# Reading a minibinder interface on a Vibrio 4,5-dioxygenase

An arginine on the surface of the target, a 4,5-dioxygenase from Vibrio, has mixed company: the starting minibinder offers it a glutamate of opposite charge, but also places another arginine close by. The structures here are computed, and every verdict on binding is a prediction drawn from a modeled interface, not a measurement.

Target sequence: MPSFTPQLPIAYGNHQEAISSPRLKGWHAHIYFNDLTEQTAQRVINDIALEITDLRQGQLHRKLVGPHPCWSCQLYFKPHLLSDVVTWLTFNRKGLTILFHPISGNDLLDHKDRVFWMGDVKALNLENL

Starting binder, 87 residues: RFRLRFGGNPRSDARRFINVLMNENYPGLSDDSPESRERLRREFEEAFRRALRREGRSSEESRELLEIFREVFAEELDAYFDEEGYR

The predicted pose of the binder on its target:
Amino acid sequence: MPSFTPQLPIAYGNHQEAISSPRLKGWHAHIYFNDLTEQTAQRVINDIALEITDLRQGQLHRKLVGPHPCWSCQLYFKPHLLSDVVTWLTFNRKGLTILFHPISGNDLLDHKDRVFWMGDVKALNLENL
Amino acid sequence: RFRLRFGGNPRSDARRFINVLMNENYPGLSDDSPESRERLRREFEEAFRRALRREGRSSEESRELLEIFREVFAEELDAYFDEEGYR
């Protein structure tokens, strides 16, 4: 079988900025919810915190906070947990939309060019950063 | 109803306990007055004491864990109300 040596991400058209990017310090995952899905979000957040003990769960916010256009709860985790968290949420998010972004020291880029989503992509309020 | 998991890291255990109670009972919490914080602290401490008794913890262990709990409780309430820190 052929060996595989993956290349790290290449930033086409702006190689110097990619090289100078801050190193990854961790990840946030924001679980989005509303008044109809709040109890579902509570269950998902409690369950992931029990399953992945090194993950740090936050609190549910029943108001818009930061750049987020929905009510949300923040999860924080170190880089080595990304695979476990993504896998767990893939099977257990119960239809909730999840925003993932890195923590690199550049909040704008972390919320703009470096996000990924499970569920419905949302427009972030970047001016609140 | 929600069963706590005591995994041996006292700060993480306290944080999880506090946030489960907050998320279940106070998802719309808006009152950041000293009086509200003290009322919540006493309520959450009493619940935590009951959980420690159910786990069979000694009086000495419980005293040590409650000190850690109080520190983490203040931290978690500060984090909850720090809207600019929520990114």

## The first helix and the patch around target Arg56

Q: Binder Gly28, in the first helix, only grazes target Arg62. What happens with leucine in place of Gly28?

A: The design is predicted to bind better and becomes the current lead. Leu28 makes no lasting target contact, but binder Arg15 now meets target Gln57, and binder Arg16 trades a hydrogen bond to the target's Thr53 backbone for contact with Asn46 and Leu50. The benefit may be indirect, since leucine favors a helix more than glycine does.

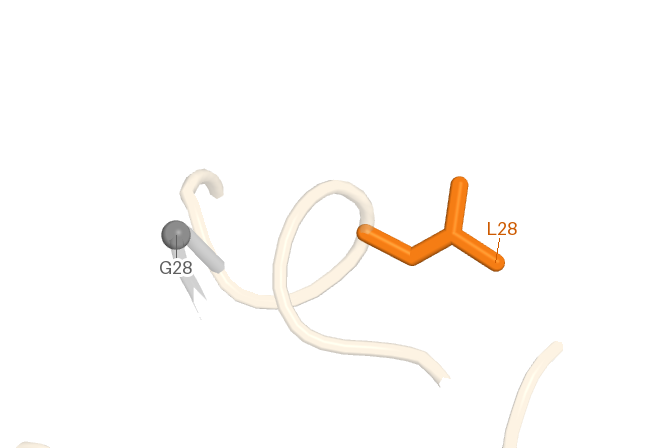
Leucine in place of Gly28, with no target residue near enough to draw; close-ups show the old side chain in gray, the new in orange and target residues in blue. In every panel, a dashed line is a polar contact in that particular model; the text follows the consensus of the predictions, so the two can differ.

Q: Next door, binder Leu29 has no regular partner on the target. How does aspartate in place of Leu29 fare?

A: It is computed to be highly unfavorable. Asp29 also stays clear of the target, while binder Phe2 and Arg5 lose their contacts with target Asn46 and Leu50. Replacing a hydrophobic side chain with a charged one may disturb the binder's own fold.

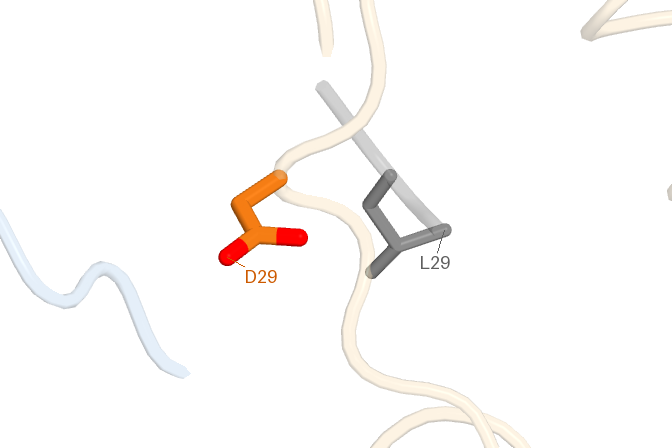
Aspartate in place of Leu29, with no target residue in range.

Q: Binder Ala79, in the third helix, brushes target Arg56. What does phenylalanine in place of Ala79 do?

A: Predicted binding is about unchanged, and the current lead stays. The ring lies against target Arg56, Gln57, Gly58, Gln74 and Tyr76, but the binder shifts and its Arg15 moves from target Arg56 to Asp54. Gains and losses plausibly cancel.

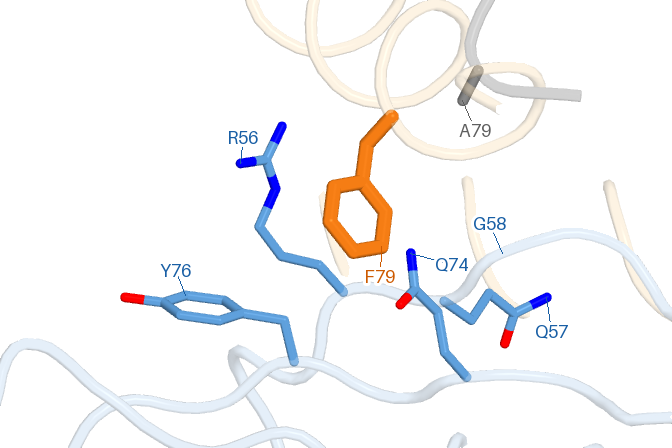
Phenylalanine in place of Ala79, with target Arg56, Gln57, Gly58, Gln74 and Tyr76.

Q: Binder Arg15, in the first helix, rests against target Gln57 and the like-charged Arg56. What follows from methionine in place of Arg15?

A: The variant is expected to be a much weaker binder. Met15 only skims target Thr53, Asp54 and Arg56, and binder Arg16 loses target Leu50. Arginine's contacts at position 15 seem to be worth more than any relief from charge repulsion.

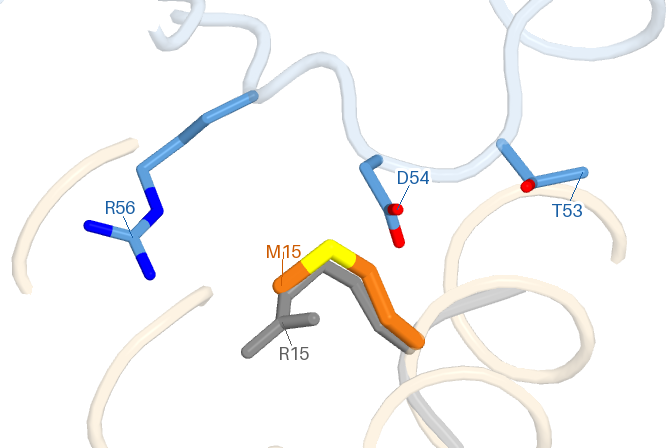
Methionine in place of Arg15, with target Thr53, Asp54 and Arg56.

Q: Binder Arg16 stretches across target Asn46, Ala49, Leu50 and Gln57. What about glutamine in place of Arg16?

A: This mutation is predicted to impair binding. Glutamine makes only glancing contact with the same residues, probably because it is too short to lie along the target helix as arginine does.

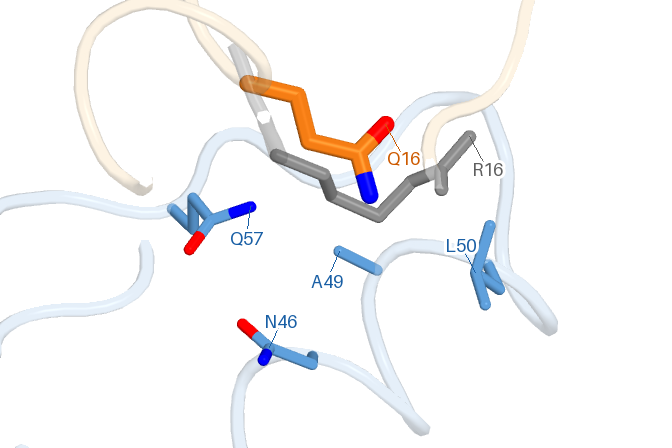
Glutamine in place of Arg16, with target Asn46, Ala49, Leu50 and Gln57.

Q: Farther along the first helix, binder Met22 leans on target Gln59. How does tyrosine in place of Met22 turn out?

A: The design is predicted to bind far more weakly. Tyr22 meets target Gln57 instead, and the binder moves, losing contacts from its N-terminal loop. A rigid ring may not fit where flexible methionine does.

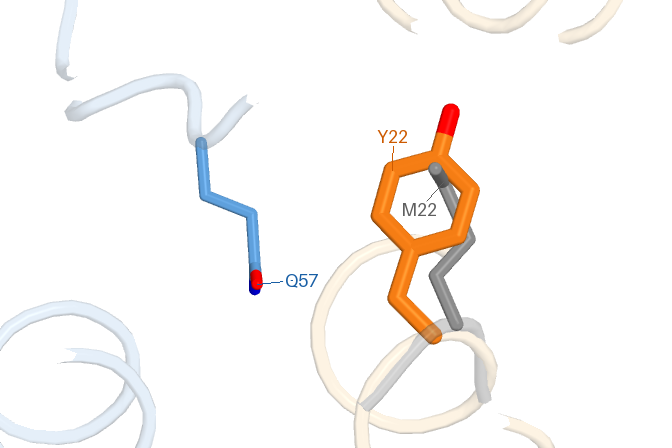
Tyrosine in place of Met22, with target Gln57.

## The N-terminal loop and the binder's helices

Q: The current lead still carries only the Leu28 mutation. Its Leu4, in the N-terminal loop, lightly touches target Asn46. What comes of proline in place of Leu4?

A: This design is predicted to bind more tightly and takes over as the current lead. Pro4 has no persistent target contact, but binder Phe2 gains one with target Gln42. Proline restricts the backbone and may hold the loop in a shape that presents that ring well.

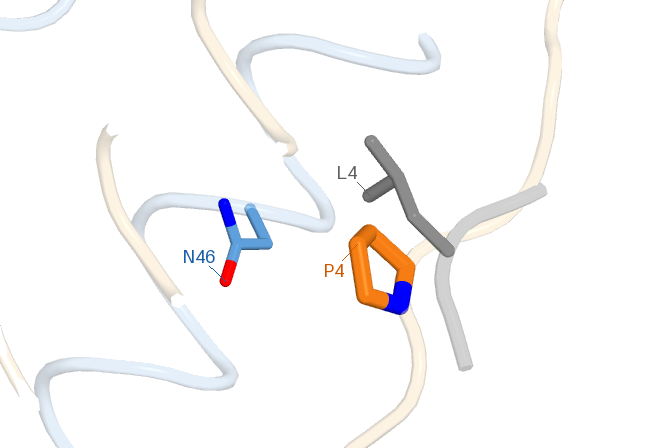
Proline in place of Leu4, with target Asn46.

Q: With Pro4 present, binder Ala79 still just grazes target Arg56. How does phenylalanine in place of Ala79 fare in this setting?

A: Now it is computed to be unfavorable. The ring finds the same partners as before and the binder again shifts, this time taking its Phe2 off target Gln42, Arg43 and Asn46. The move may cost more once that loop has more to lose.

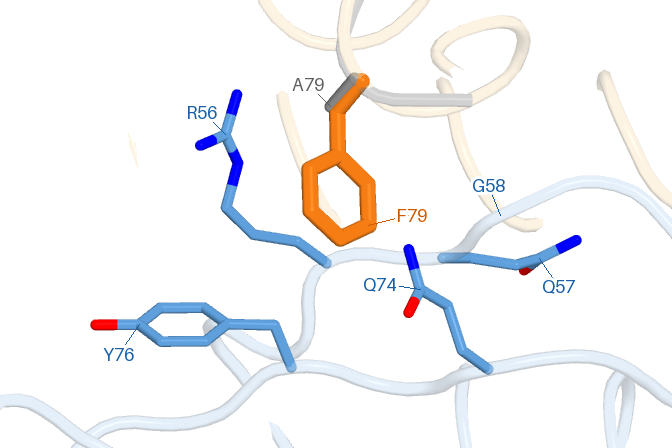
Phenylalanine in place of Ala79, beside target Arg56, Gln57, Gly58, Gln74 and Tyr76.

Q: Binder Arg11, early in the first helix, makes no sustained contact with the target. What is the effect of glutamate in place of Arg11?

A: The charge reversal is predicted to impair binding severely. Glu11 has no partner either, yet binder Phe2 loses target Gln42 and Arg43, and binder Arg15 loses target Gln57. Contacts at position 11 itself do not explain this result.

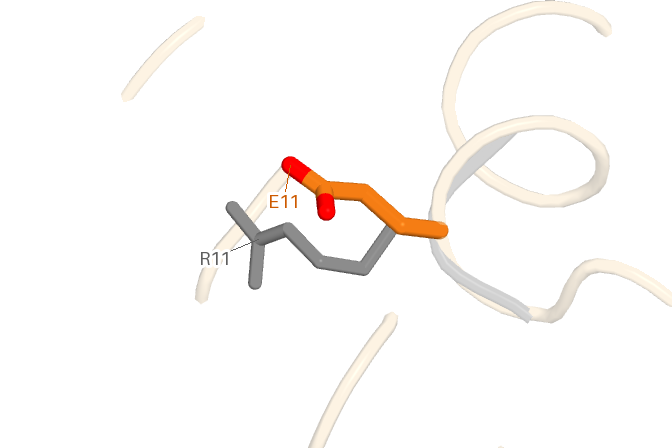
Glutamate in place of Arg11, with no target residue close enough to show.

Q: Binder Ser30, at the other end of that helix, also lacks a regular target partner. What happens with alanine in place of Ser30?

A: A much weaker binder is expected. Ala30 stays off the target, but the binder shifts and its Phe2 leaves the target helix. The serine hydroxyl might support the binder's local shape, though the contacts do not establish this.

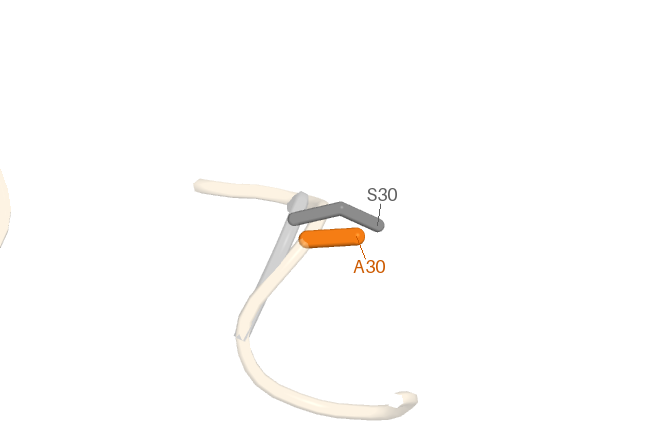
Alanine in place of Ser30, with no target residue nearby.

Q: Binder Leu29 remains out of regular contact with the target. What does aspartate in place of Leu29 do alongside Pro4?

A: The design is predicted to bind far worse, and the binder cannot be placed reliably on the target. Both trials at this position are consistent with leucine supporting the binder's fold.

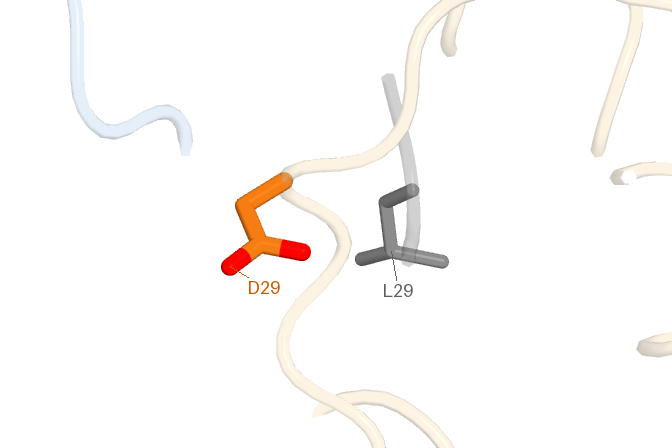
Aspartate in place of Leu29, with no target residue within drawing distance.

Q: Binder Tyr80, in the third helix, sits against target Gln59 and His61. What about arginine in place of Tyr80?

A: The mutation is computed to be strongly unfavorable. Arg80 lies along target Gln57, Gly58 and Gln59, hydrogen bonding to Gln59 through its own backbone, but the His61 contact is gone. The binder shifts and its Phe2 loses its hold. Tyrosine's flat ring probably seats this helix in a way that a flexible, charged chain cannot.

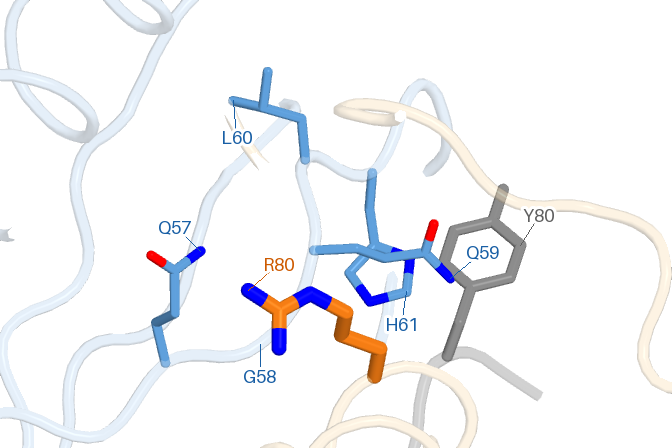
Arginine in place of Tyr80, with target Gln57, Gly58, Gln59, Leu60 and His61.

## The terminal loops and the charged contacts

Q: Binder Glu83, in the C-terminal loop, forms a salt bridge with target Lys63 and touches Val65. What results from aspartate in place of Glu83?

A: The variant is predicted to bind much more weakly, and no dependable arrangement of the complex emerges. Aspartate keeps the charge but is one carbon shorter, which suggests that reach matters here.

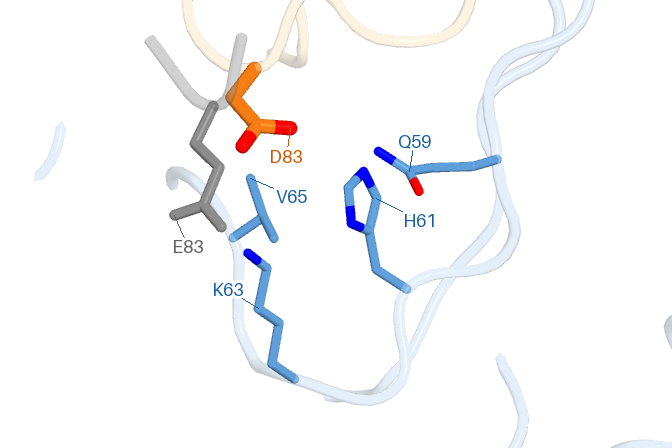
Aspartate in place of Glu83, with target Gln59, His61, Lys63 and Val65.

Q: In the N-terminal loop, binder Phe2 covers target Gln42, Arg43 and Asn46. How does leucine in place of Phe2 fare?

A: It is predicted to impair binding greatly. Leu2 keeps no stable target contact, and binder Tyr26 loses its hydrogen bond to the backbone of target Arg62. A broad aromatic face likely spans these polar side chains better than a smaller, branched group.

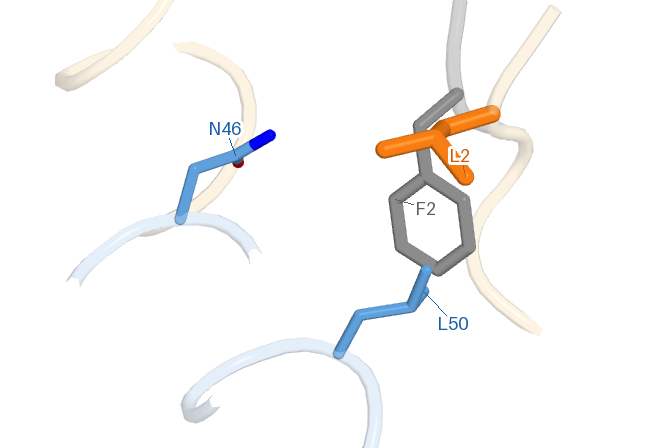
Leucine in place of Phe2, with target Asn46 and Leu50.

Q: In the current lead, binder Arg16 lies over target Asn46, Ala49 and Leu50. What does glutamine in place of Arg16 do with Pro4 present?

A: This time the design is predicted to bind far worse. Gln16 merely brushes target Ala49 and Gln57. Binder Asn19 and Asn23 gain hydrogen bonds to the target backbone, but binder Phe2 loses its patch. Arg16 and Phe2 share target Asn46, so the longer arginine may help keep the ring in position.

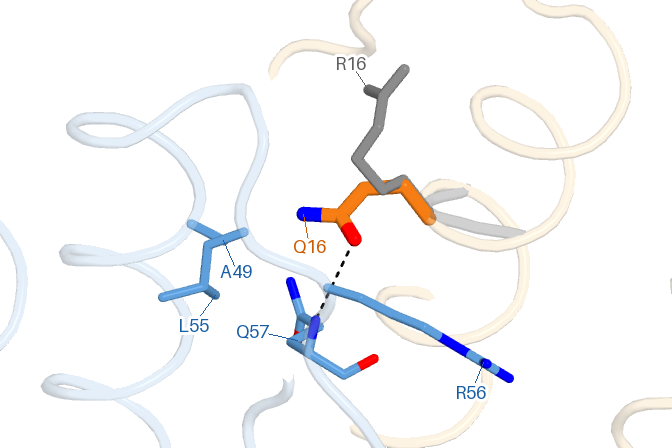
Glutamine in place of Arg16, with target Ala49, Leu55, Arg56 and Gln57.

Q: Binder Glu76, in the third helix, makes a salt bridge with target Arg56 and a hydrogen bond to Gln59. What follows from arginine in place of Glu76?

A: The mutation is computed to be very unfavorable, leaving the binder's position uncertain. The likely cause is that it removes the acidic partner of target Arg56 and adds positive charge where binder Arg15 already supplies some.

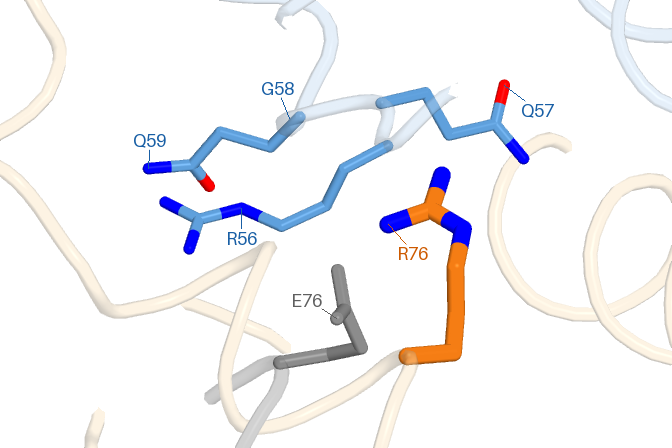
Arginine in place of Glu76, with target Arg56, Gln57, Gly58 and Gln59.

## The whole interface

The best design carries proline in place of Leu4 and leucine in place of Gly28. It is expected to be a much stronger binder than the start, and its interface is modeled with confidence.

Final sequence: RFRPRFGGNPRSDARRFINVLMNENYPLLSDDSPESRERLRREFEEAFRRALRREGRSSEESRELLEIFREVFAEELDAYFDEEGYR

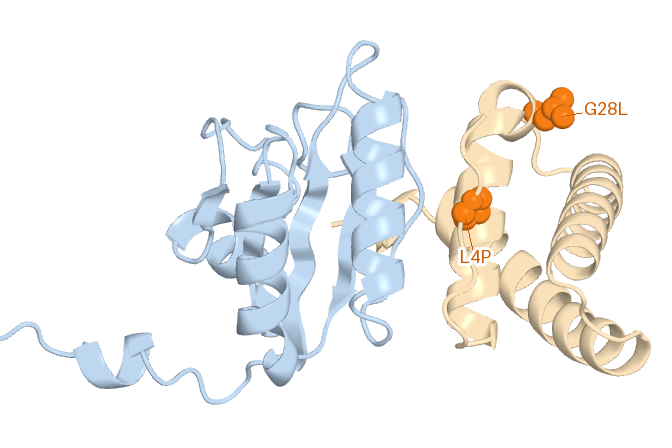
The final complex, with the target pale blue, the binder pale orange and the side chains that differ from the start as orange spheres.

Along the target helix from Gln42 to Leu50, the predictions favor an aromatic ring at binder position 2 and a long arginine at 16. Along the target stretch from Arg56 to Val65, they favor a binder with arginine at 15, flexible methionine at 22, tyrosine at 80, and glutamates at 76 and 83 to pair with target Arg56 and Lys63. Binder Tyr86 nestles among target His30, His61, His68 and Gln74, and binder Arg87 pairs with target Asp107, though no trial tests either.

Away from direct contact, the predictions favor proline at binder position 4 and leucine at 28, probably for backbone shape, along with keeping Arg11, Leu29 and Ser30. They argue against shortening the side chains at 2, 16 and 83, reversing the charge at 11 or 76, and adding a bulky ring at 22 or 79, where new contacts come with a shift of the whole binder.